# Shaping a minibinder for a cyclic nucleotide-binding protein

Our starting design is a 70-residue minibinder that rests two helices against a mostly helical surface of its target, a cyclic nucleotide-binding domain-containing protein from unclassified Armatimonadota.

Here is the target, possibly one domain of the full protein: MLYKQDHLRQSELFAELDERSLDVLAEYAENRHFVKGHLIVLEGATEVENLGLYVIISGGVEITRRMSDGSQFQLAVLGPGDCFGELSVIDGQPRSASAVAVEDTECLMLTAIDFREFLQISPKVAHNLLRVIVGRLRQTDEMIVD

And here is the starting binder: SRFERRFNHYLYIGKIIVYVYANFIGDMTREELKNEVRKDFKEYFGDLLTDEEIEKVVDAIMEVYDKEQQ

Follow the binder's first helix. At one end, Arg2, Arg5 and Arg6 form salt bridges with an acidic patch made of target Asp141 and Asp146. In the middle, Ile13, Ile16, Ile17 and Val20 cover a hydrophobic strip of target Leu130, Ile133, Val134 and Leu137. At the far end, Phe24 meets target Leu119 and Gln120. The binder's second helix and the following loop lie alongside, against target Arg131, Val134 and Arg138.

Nothing here is measured: the structures are predicted, and each effect on binding reflects how a prediction model judges the interface. Every design is built from, and compared with, the best so far, which we'll call the template. Residues numbered above 70 always belong to the target.

## The first helix beside Leu137 and Asp141

We begin with H9D, and the modelled interaction gets weaker. Binder His9 lies against target Leu137 and Asp141 and hydrogen-bonds to the Leu137 backbone. Aspartate holds none of these contacts, and binder Ile13 and Ile17 lose Val134. A short, negative side chain is probably a poor neighbour for both a leucine and another aspartate.

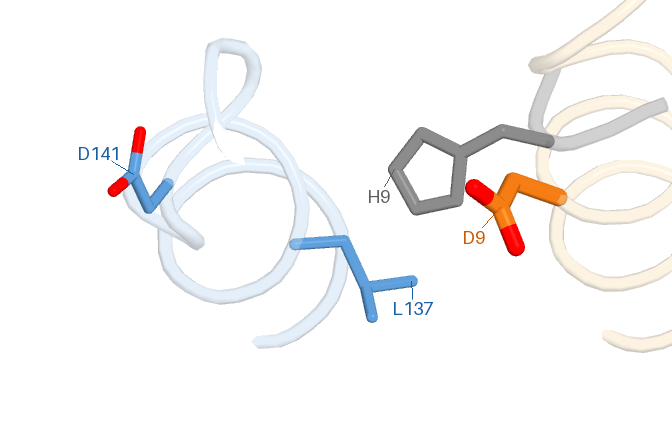
H9D beside target Leu137 and Asp141, with the old side chain in gray, the new one in orange and target residues in blue. Here and below, any dashes link polar atoms that lie close in one sampled model; a bond that most other predictions lack is treated as absent in the text.

At the same position, H9F is predicted to bind better. Phenylalanine gives up the hydrogen bond but still touches Leu137 and Asp141. Its larger, nonpolar ring may cover the leucine well enough to repay that loss. This design becomes the template.

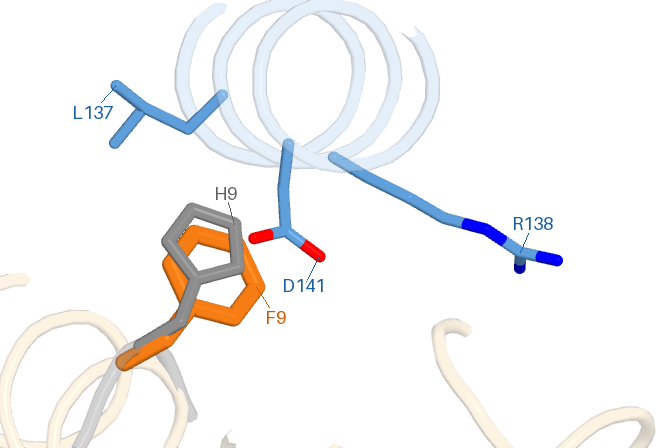
H9F with target Leu137, Arg138 and Asp141.

Next comes F9L, and computed binding goes down. Leucine makes no lasting contact where the ring reaches both Leu137 and Asp141. Being hydrophobic is apparently insufficient here, and a broad, flat face may matter. We keep Phe9.

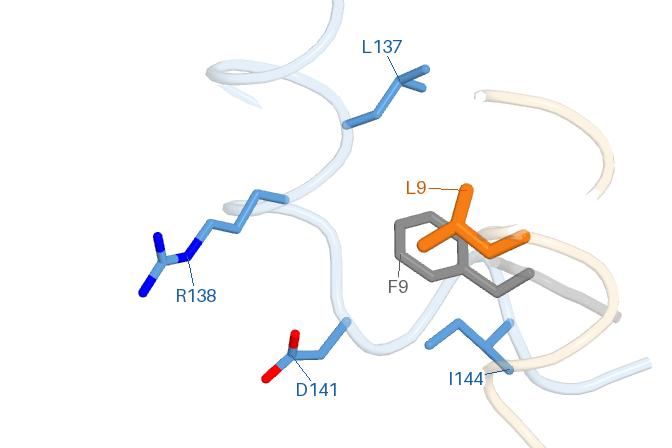
F9L with target Leu137, Arg138, Asp141 and Ile144.

Pairing F9V with I25V gives a design that underperforms badly in silico. Val9 retains Asp141 but loses Leu137. At the helix's other end, Ile25 rests on target Ala126 and His127, whereas Val25 only grazes Ala126. Both edits shrink a contacting side chain, and we cannot divide the cost between them.

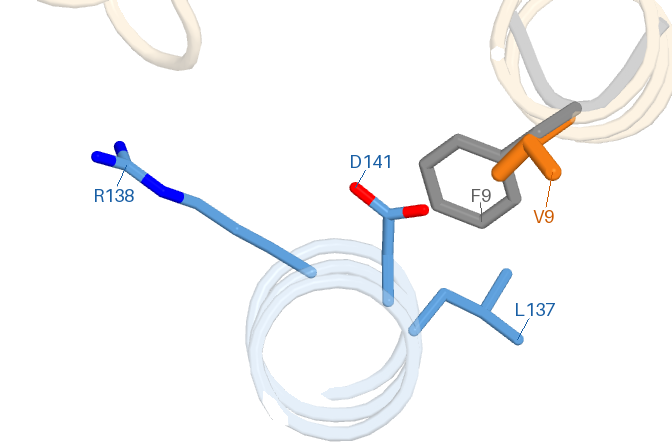
F9V with target Leu137, Arg138 and Asp141.

What about R5K together with F9L? The design is predicted to bind worse. Lys5 reaches target Asp146, while Arg5 has no stable partner in this template, and Leu9 touches Asp141 but misses Leu137. Binder Arg2 and Ile16 also gain contacts. Since F9L is unfavorable alone, losing the ring is the likely problem.

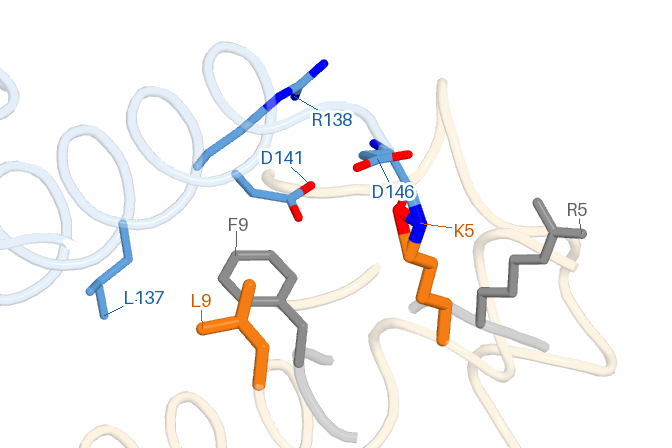
F9L and R5K with target Leu137, Arg138, Asp141 and Asp146.

## The two ends of the first helix

With N23T, computed binding stays about level. Binder residue 23 hydrogen-bonds to target Gln120 through its backbone, and threonine preserves that bond, which may be why the swap matters so little. The template keeps Asn23.

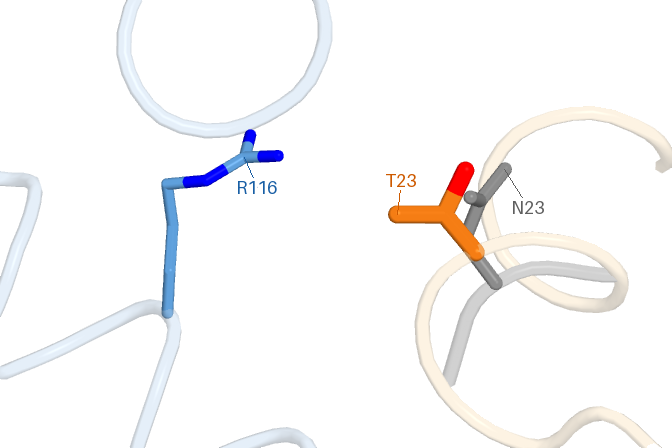
N23T near target Arg116.

At the opposite end, R6N makes the modelled interaction much weaker. Arg6 forms salt bridges with target Asp141 and Asp146 and leans on Val145. Asparagine instead hydrogen-bonds to the Met143 backbone, while binder Phe9 picks up Met143 and Ile144. These gains seem a poor exchange for a long, positive side chain between two acids.

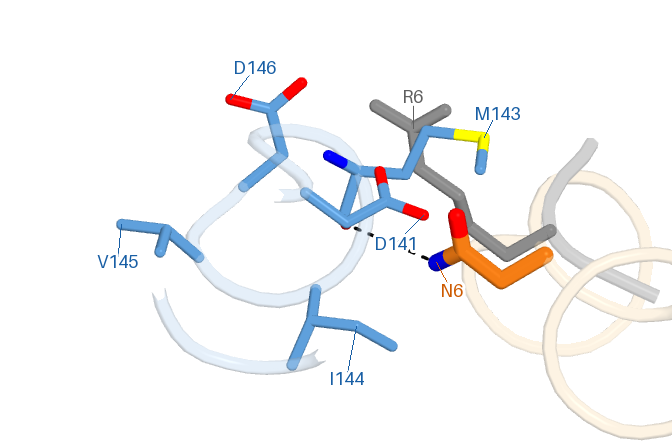
R6N with target Asp141, Met143, Ile144, Val145 and Asp146.

## The central hydrophobic strip

Now we combine I17Q and Y21S, and computed binding falls sharply. In the template, both binder residues touch target Leu130, and Tyr21 also meets His127. The edited binder cannot be placed reliably, so we have no new contacts to read. Replacing the cover over Leu130 with polar groups plausibly undermines the interface, though neither edit is tested alone.

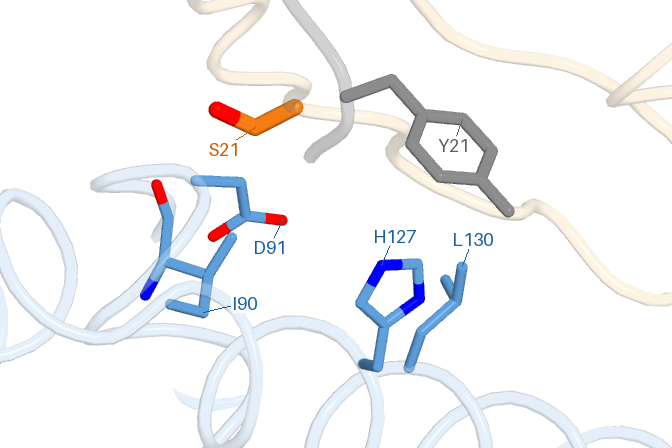
Y21S, laid onto the template's pose, with target Ile90, Asp91, His127 and Leu130.

The design carrying I13W is predicted to bind far worse. Ile13 fits against target Val134 and Leu137; tryptophan reaches Leu87, Ile133, Arg136 and Leu137. Meanwhile, binder Phe9 loses Asp141, Tyr12 loses Leu137 and Val20 loses Ala126. The bulky ring appears to reseat the helix, gaining its own contacts at its neighbours' expense.

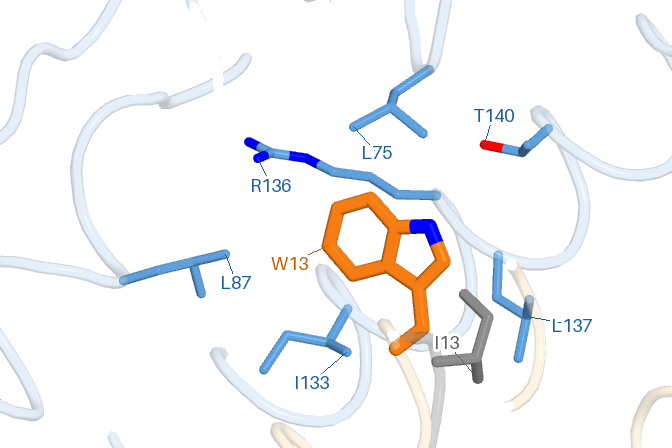
I13W, with the old binder laid onto the new pose, among target Leu75, Leu87, Ile133, Arg136, Leu137 and Thr140.

## Where both helices and the loops approach the target

Taken together, M28F and F45W outperform the template in silico. Binder position 28, in a loop, has no persistent target contact before or after. On the second helix, Trp45 keeps phenylalanine's contacts with target Val134 and Arg138, adds Leu137 and hydrogen-bonds to Asp141, as its ring NH allows. Binder Arg2 and Arg6 gain bonds to Asp141, although Tyr12, Ile13 and Ile16 lose some hydrophobic contacts.

It is tempting to credit the tryptophan, but this design cannot separate the two edits. Both go into the new template.

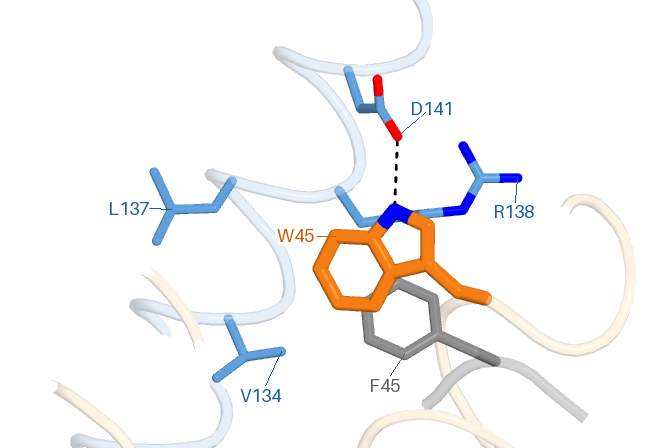
F45W with target Val134, Leu137, Arg138 and Asp141.

Back on the first helix, I16T sends computed binding steeply down. Ile16 touches target Leu87 in this template, and with threonine the model finds no trustworthy arrangement of the complex. A smaller side chain bearing a hydroxyl presumably suits this greasy surface poorly.

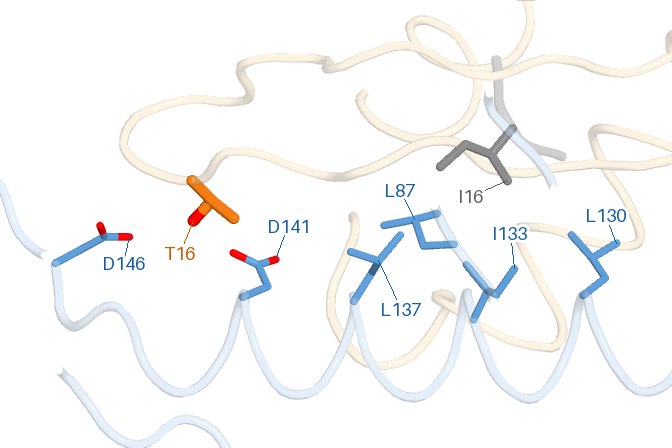
I16T, laid onto the template's pose, with target residues including Leu87, Leu130, Ile133 and Leu137.

In the loop after the second helix, L48Y leaves the modelled interaction essentially unchanged. Either side chain lies against target Arg138, and the tyrosine finds no additional partner. Leu48 stays.

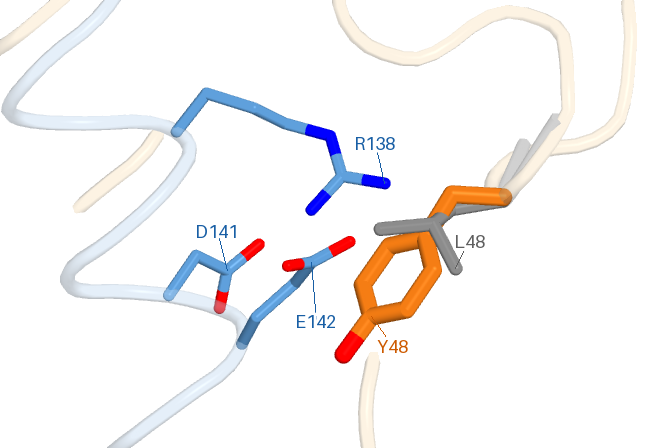
L48Y with target Arg138, Asp141 and Glu142.

On the second helix, D40Y makes the modelled interaction stronger. Asp40 only brushes target Leu130, whereas tyrosine settles against both Leu130 and Val134. Binder Tyr21 also regains contact with His127. The likely explanation is that an aromatic ring covers the edge of the hydrophobic strip, where a carboxylate has little to offer. This is now our template.

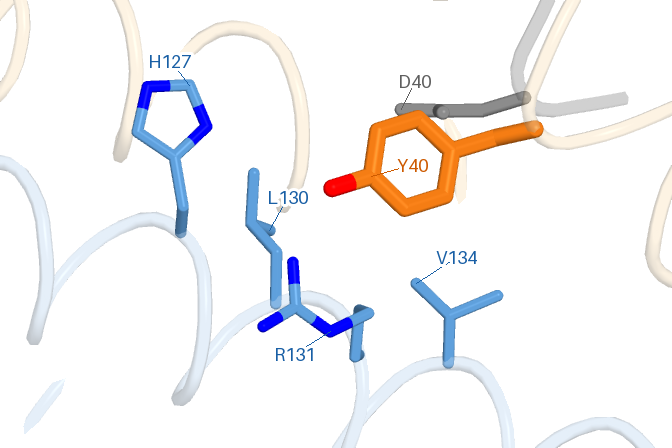
D40Y with target His127, Leu130, Arg131 and Val134.

## Around Asp141 and Leu119

With R2F and W45N together, the design is predicted to bind much worse. Phe2 loses arginine's salt bridge and backbone hydrogen bond to target Asp141. Asn45 loses tryptophan's hold on Val134, Leu137, Arg138 and Asp141, and the salt bridge from binder Asp47 to Arg138 disappears too. Charge pairing and nonpolar cover go at once, so either edit could be responsible.

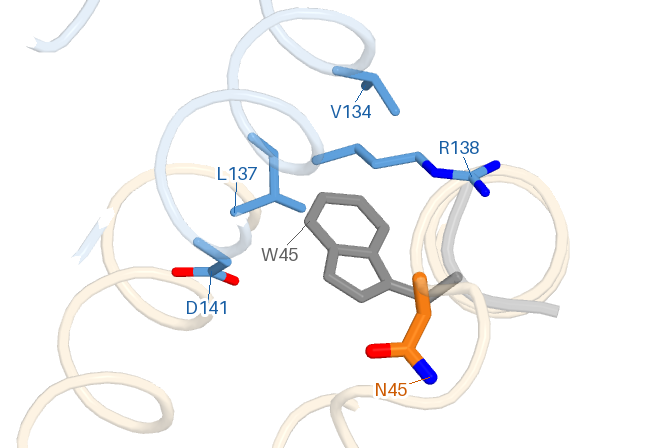
W45N with target Val134, Leu137, Arg138 and Asp141.

Near the end of the first helix, F24T underperforms in silico. Phe24 spans target Leu119 and Gln120. Threonine keeps Leu119 but trades Gln120 for Ala126, and binder Tyr21 lets go of His127. The smaller residue probably covers this end of the site less well, so Phe24 remains.

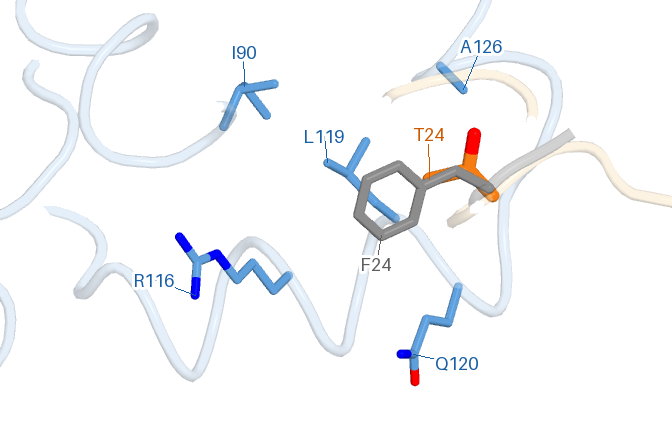
F24T with target Ile90, Arg116, Leu119, Gln120 and Ala126.

The edit W45F restores the original residue, and computed binding is about the same. Of tryptophan's partners, Phe45 keeps only target Arg138. Binder Ile13 regains Val134, while Arg6, Tyr10 and Tyr44 lose contacts. The contacts don't readily explain the tie, which cautions us against crediting the earlier gain to Trp45 alone. The template keeps its tryptophan.

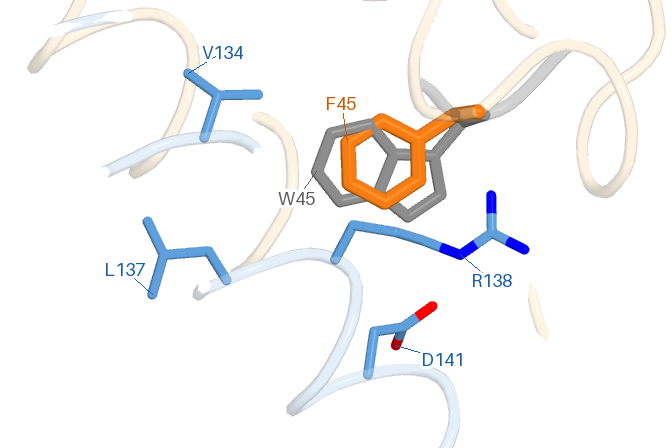
W45F with target Val134, Leu137, Arg138 and Asp141.

## The interface as a whole

The best design overall carries H9F, M28F, D40Y and F45W. It is predicted to bind far better than the start, and its interface is modelled with confidence.

Here is its sequence: SRFERRFNFYLYIGKIIVYVYANFIGDFTREELKNEVRKYFKEYWGDLLTDEEIEKVVDAIMEVYDKEQQ

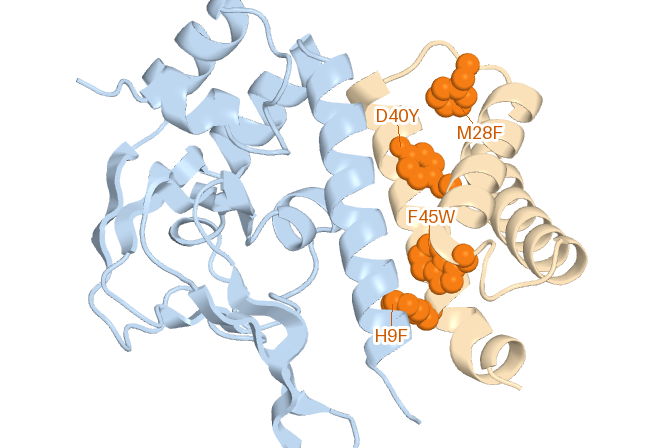
The final complex, with the target in pale blue, the binder in pale orange and side chains that differ from the start as orange spheres.

So what does this target want? The predictions favor a hydrophobic helix face fitted to the target's strip from Leu130 to Leu137. On the binder, that means isoleucines at 13 and 16, with Ile17 and Tyr21 supported as a pair. Around that core they favor aromatic rings: Phe9 over target Leu137, Tyr40 over Leu130 and Val134, and Phe24 against Leu119 and Gln120. At the acidic end, they favor binder Arg6 paired with target Asp141.

There is some latitude, since binder position 45 accepts phenylalanine or tryptophan, 23 accepts threonine and 48 accepts tyrosine. The contribution of Phe28 remains unresolved.

The predictions disfavor an acid or an aliphatic side chain at binder position 9, small polar replacements along the hydrophobic face, losing the arginine at 6, and tryptophan's bulk at 13. Added size appears to pay where it covers more nonpolar target surface while leaving the central helix seated.